Designing a Minibinder for a Streptomyces DsbA Family Protein

This site on a Streptomyces DsbA family protein mixes hydrophobic side chains with acidic and basic ones. A binder has to cover the greasy surfaces while leaving nearby charges either paired or open to water.

Target sequence: MDNTTDSGTALPRVTLDVWCELQCPDCHRAQGDLTALHERYGDALEIRLRHFPLEKHKHAYAAAQAFEEAYAQGKGAPYARAVLGRTAELGERGEELLVEVARELGLDADELETALIDGRHLLVVDADQAEGKAIGVTGTPTYVIDGQRLDGGKSQEGLRERIEEIADRLLGR

Starting binder, 65 residues: MYSEEEIERVVRIFKELVELVREARLRGDYALAAELKAIALALLAEYGISYRRDMGYDRGYYASQ

All structures and binding changes here are computed predictions, not laboratory measurements. Each variant is compared with the parent, the best design so far. Target residues are labelled as such, and all others belong to the binder.

Problem: What is the expected effect of V21A+R22V+R52D?

Solution: Binding is expected to diminish greatly, and the variant cannot be placed reliably. In the parent, V21 grazes target L122, R22 rests on target R120, and R52, in helix 3, forms salt bridges with target E68 and D128. Aspartate would probably repel those acids, though its effect is not isolated.

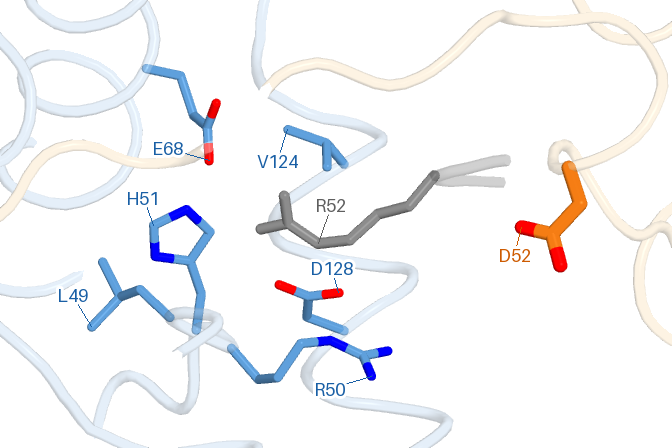
R52D laid onto the parent's pose near target E68 and D128, with the old side chain gray, the new orange and target residues blue. These views use one predicted model apiece and draw its polar contacts as dashes; the description keeps to bonds found in a majority of the models.

Problem: If R53E is introduced, what happens to binding?

Solution: Predicted binding decreases sharply, with no dependable bound structure. R53, in helix 3, has no stable target contact, so direct contacts do not explain the cost of reversing its charge.

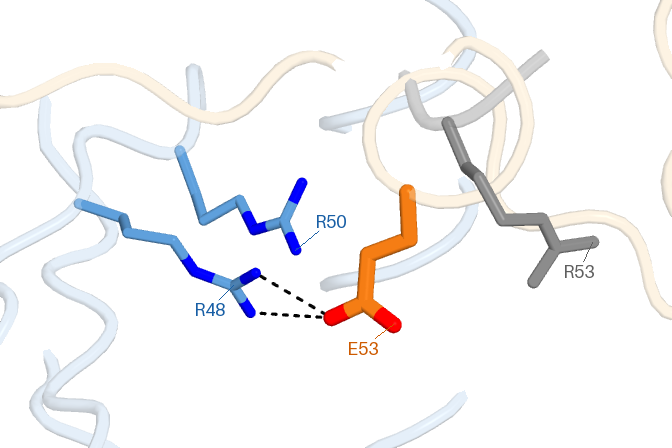
R53E with target R48 and R50.

Problem: Is R52L+Y61W beneficial, detrimental or neutral?

Solution: Detrimental in the prediction, and the placement becomes uncertain. Leucine cannot form the salt bridges of R52. Y61, in the C-terminal loop, hydrogen-bonds to target Q31 and nestles among target I47, F67, A77 and A80, where tryptophan may be too bulky. Either substitution could be responsible.

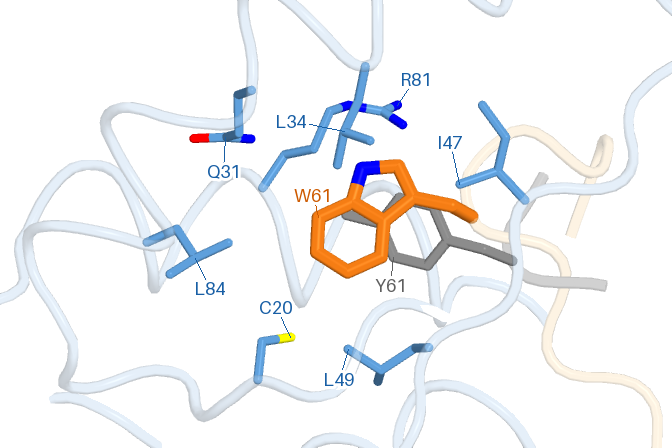
Y61W with target Q31, L34, I47 and L49.

Problem: How is S64Q expected to affect binding?

Solution: It is expected to enhance binding, and this variant becomes the parent. S64 has no lasting contact, whereas glutamine lies against target Y71 and G74 and hydrogen-bonds to the backbone of target Y71 and G76. These contacts may steady the tail in this particular parent without being essential.

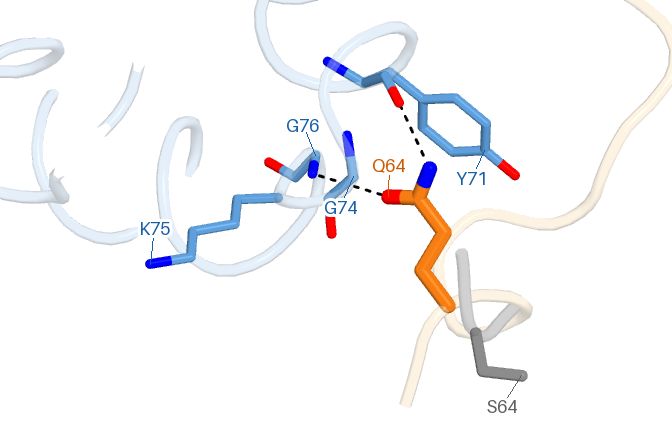
S64Q with target Y71, G74 and G76.

Problem: What happens to binding with Y61R?

Solution: Modelled binding decreases steeply, and no reliable pose emerges. Tyrosine pairs its backbone with target I47 and sets its ring among target I47, L49, F67, A77 and A80. A charge is probably costly in such nonpolar surroundings.

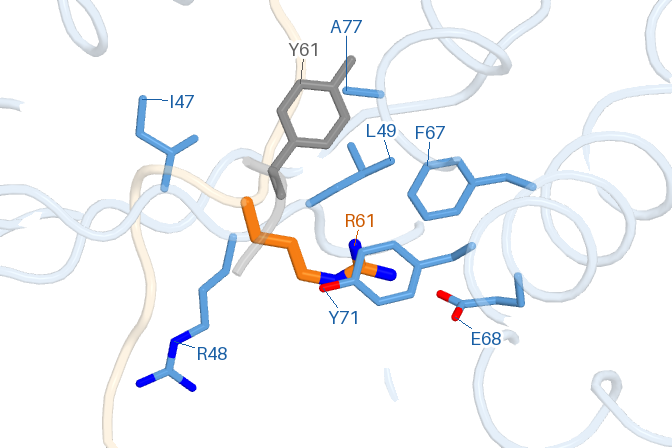
Y61R laid onto the parent's pose near target I47, L49, F67 and A77.

Problem: Which label fits A45E+Y62F: beneficial, detrimental or neutral?

Solution: Beneficial, as predicted binding improves, and both are carried forward. Position 45, in helix 2, has no steady contact before or after. F62 loses tyrosine's hydrogen bond to the backbone of target T35 but still touches target L34, H38, I47 and A77. The hydroxyl appears dispensable, although neither substitution can be credited alone.

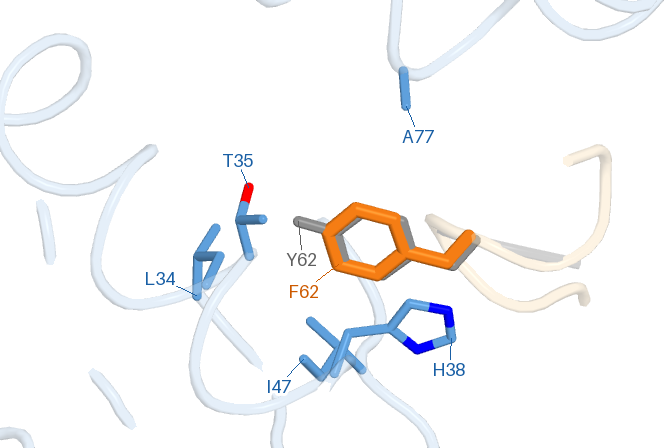
Y62F with target L34, T35, H38, I47 and A77.

Problem: What is the expected effect of K37R?

Solution: Enhanced binding is expected, making this the new parent. Both side chains extend from helix 2 across target L122 and L123 and form a salt bridge with target D126. Arginine's broad charged group may pair better with that acid, though the similar contacts leave this unsettled.

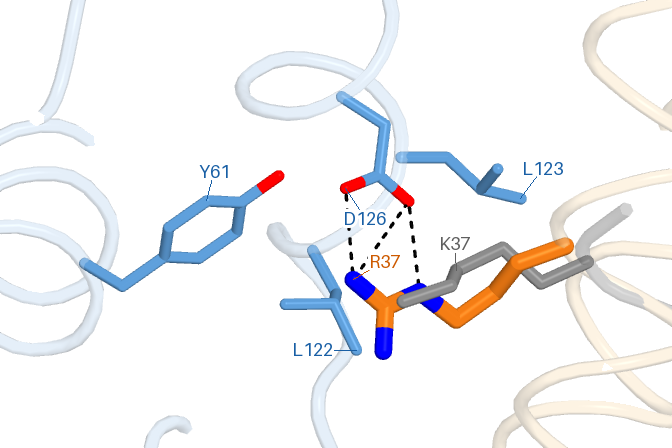
K37R with target L122, L123 and D126.

Problem: If F14V+S50N+A63S is introduced, what happens to binding?

Solution: Predicted binding increases greatly, and all three join the parent. A63 only brushes target Y71, while serine hydrogen-bonds to it. Positions 14 and 50 make no steady contact in either form but might influence the binder's fold, so the new bond cannot take sole credit.

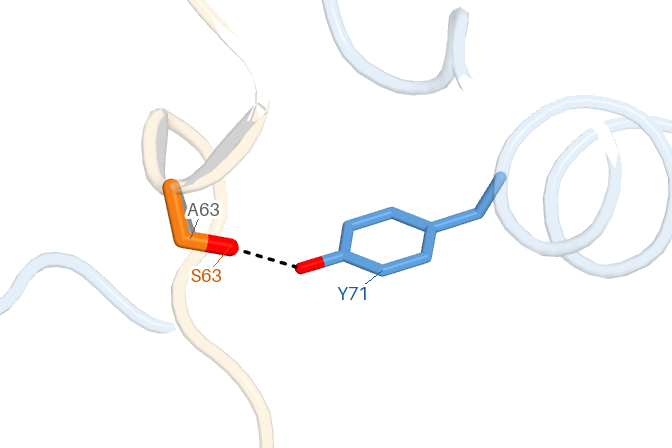
A63S with target Y71.

Problem: Is R37Y beneficial, detrimental or neutral?

Solution: Strongly detrimental in the prediction. Tyrosine still covers target L122 and L123 and hydrogen-bonds to target D126 and the backbone of target L122. However, the salt bridge disappears, as do some neighbouring contacts, suggesting that a neutral donor cannot replace the positive charge.

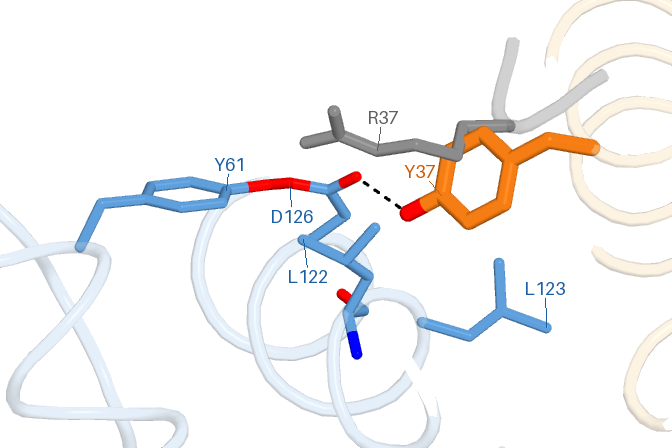
R37Y with target L122, L123 and D126.

Problem: How is R37V+D58V+S63F expected to affect binding?

Solution: It is expected to diminish binding greatly. V37 touches target D126 without a salt bridge, and position 58 loses faint contacts with target R48 and R50. F63 trades the hydrogen bond to target Y71 for packing against target L34, T35, H38 and I47, much of the surface F62 covers in the parent. Y61 also loses its bond to target Q31, so a shifted loop may share the blame.

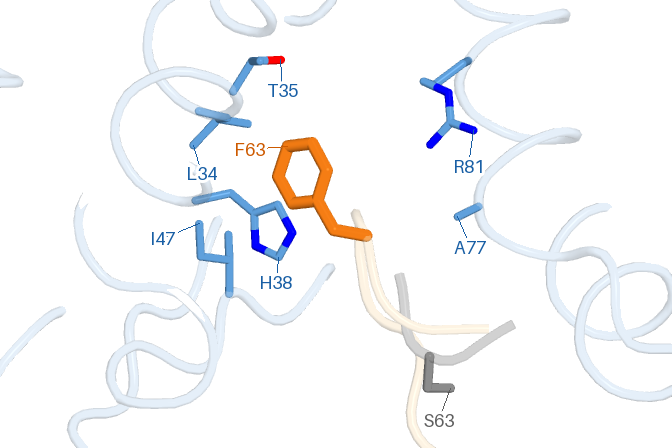
S63F, with the parent laid onto the new pose, near target L34, T35, H38 and I47.

Problem: What happens to binding with Q65L?

Solution: Predicted binding stays about level, so the parent is kept. The last residue exchanges glancing contacts with target H38 and A77 for packing against target P78. A chain end may be too mobile for this to matter.

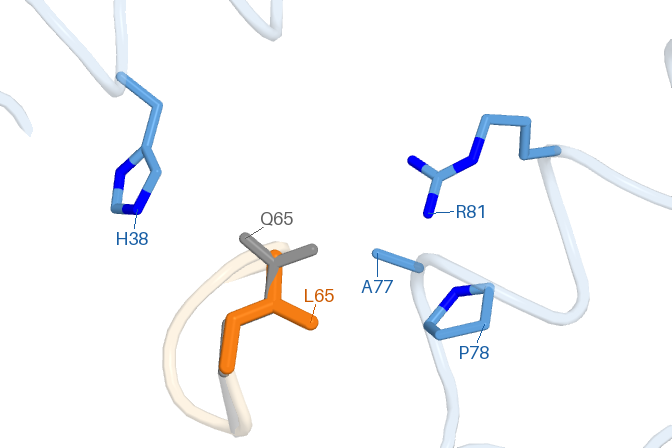
Q65L with target H38, A77 and P78.

Problem: Which label fits Q64D: beneficial, detrimental or neutral?

Solution: Roughly neutral as modelled, and Q64 stays. Aspartate loses the bond to the backbone of target Y71, keeps the one to target G76, and adds packing against target K75. The exchange seems to cost little.

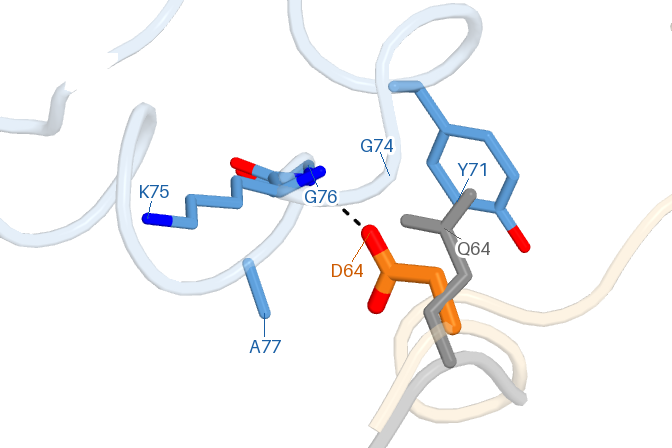
Q64D with target Y71, G74, K75 and G76.

Problem: What is the expected effect of Q64S?

Solution: Essentially none is expected, and the parent stands. Serine now touches target Y71 and G74 and bonds to the backbone of target K75 and G76, although S63 loses its hydrogen bond. The original serine lacked these contacts, so glutamine's earlier advantage apparently depends on the surrounding sequence.

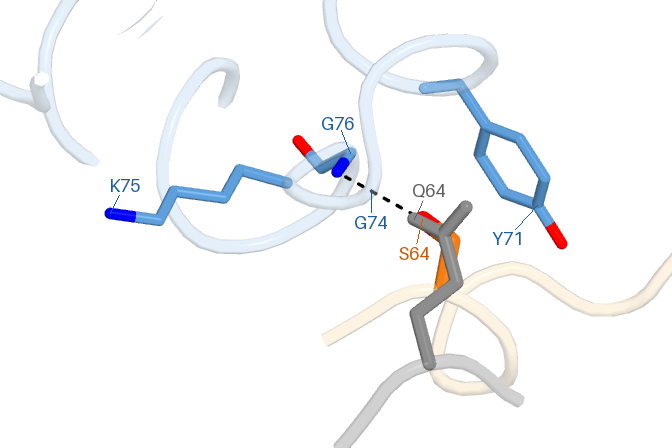
Q64S with target Y71, G74, K75 and G76.

Problem: If R52K+F62L is introduced, what happens to binding?

Solution: Computed binding decreases sharply. Lysine keeps the salt bridge to target D128 but loses the one to target E68. Leucine retains target H38 but lets go of target L34, I47 and A77. Both substitutions look conservative, yet either could hurt by spanning less of the site.

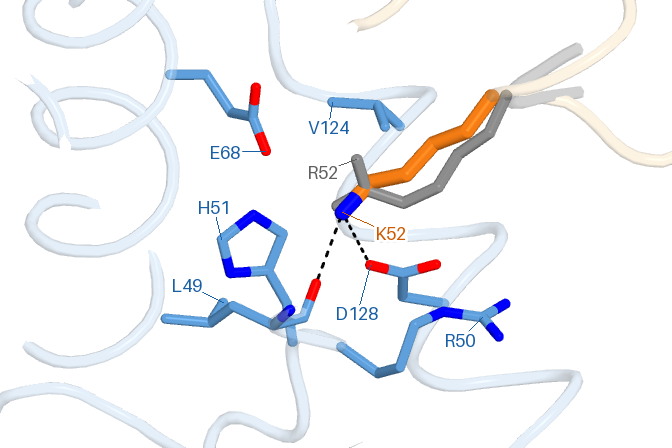
R52K with target L49, E68, V124 and D128.

Problem: Is D58A beneficial, detrimental or neutral?

Solution: About neutral in the prediction, and it is not adopted. D58 only skims target R48 and R50, so losing those contacts probably costs little. Neighbouring R59 gains a salt bridge with target E68.

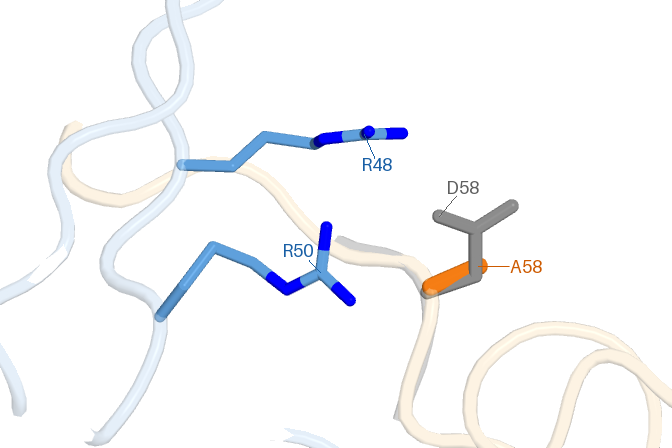
D58A with target R48 and R50.

Problem: How is R37K+L41F+F62Y expected to affect binding?

Solution: It is expected to diminish binding. K37 keeps the salt bridge, Y62 regains the bond to target T35, and F41 spreads from target D126 onto target L123, A127 and A130. Added contact does not guarantee improvement. Two substitutions undo changes from earlier improved variants, which may explain the decline, and L41F cannot be judged separately.

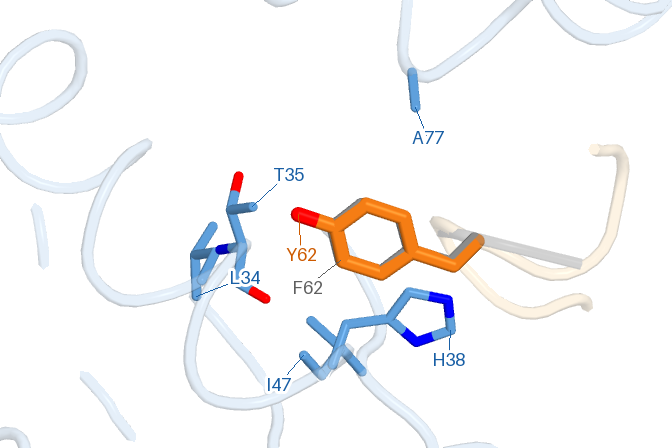
F62Y with target L34, T35, H38, I47 and A77.

Problem: What happens to binding with Q64P?

Solution: Predicted binding hardly moves, and the parent remains. Proline gives up glutamine's contacts and S63 loses its hydrogen bond, while Q65 settles against target Y71. These polar tail contacts therefore seem replaceable.

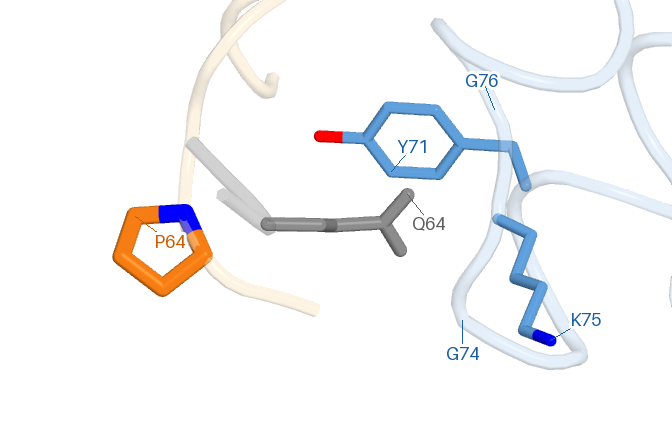
Q64P with target Y71, G74, K75 and G76.

The best design overall carries F14V+K37R+A45E+S50N+Y62F+A63S+S64Q. It is predicted to bind far better than the start, with a confidently modelled interface.

Final sequence: MYSEEEIERVVRIVKELVELVREARLRGDYALAAELRAIALALLEEYGINYRRDMGYDRGYFSQQ

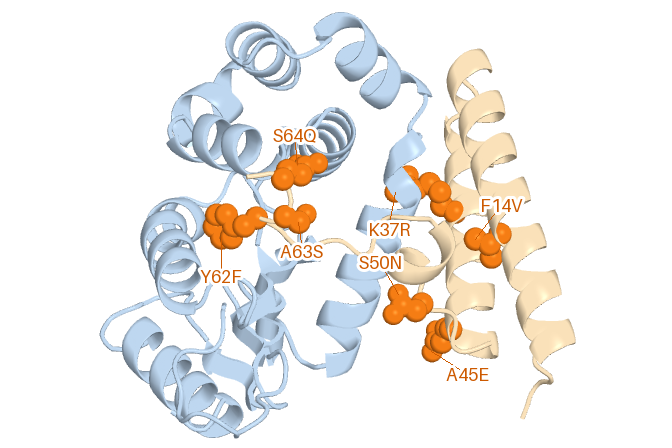
The final complex, with the target pale blue, the binder pale orange and side chains that differ from the start as orange spheres.

The predictions favor a binder that pairs the target's acids and covers its hydrophobic patches. Arginine suits position 37, facing target D126, and position 52, spanning target E68 and D128. Aromatic Y61 and F62 cover the surface around target I47 and A77, although the evidence for positions 52 and 62 comes only from combined substitutions. V18, R25, Y51 and Y57 also line the modelled interface but are never varied. Serine at 63 belongs to a favored combination, while positions 58, 64 and 65 tolerate change.

The predictions argue against reversing the charge at 52 or 53, removing it at 37, or placing arginine at 61. More tentatively, they disfavor enlarging the side chains at 61 or 63 and giving up the ring at 62.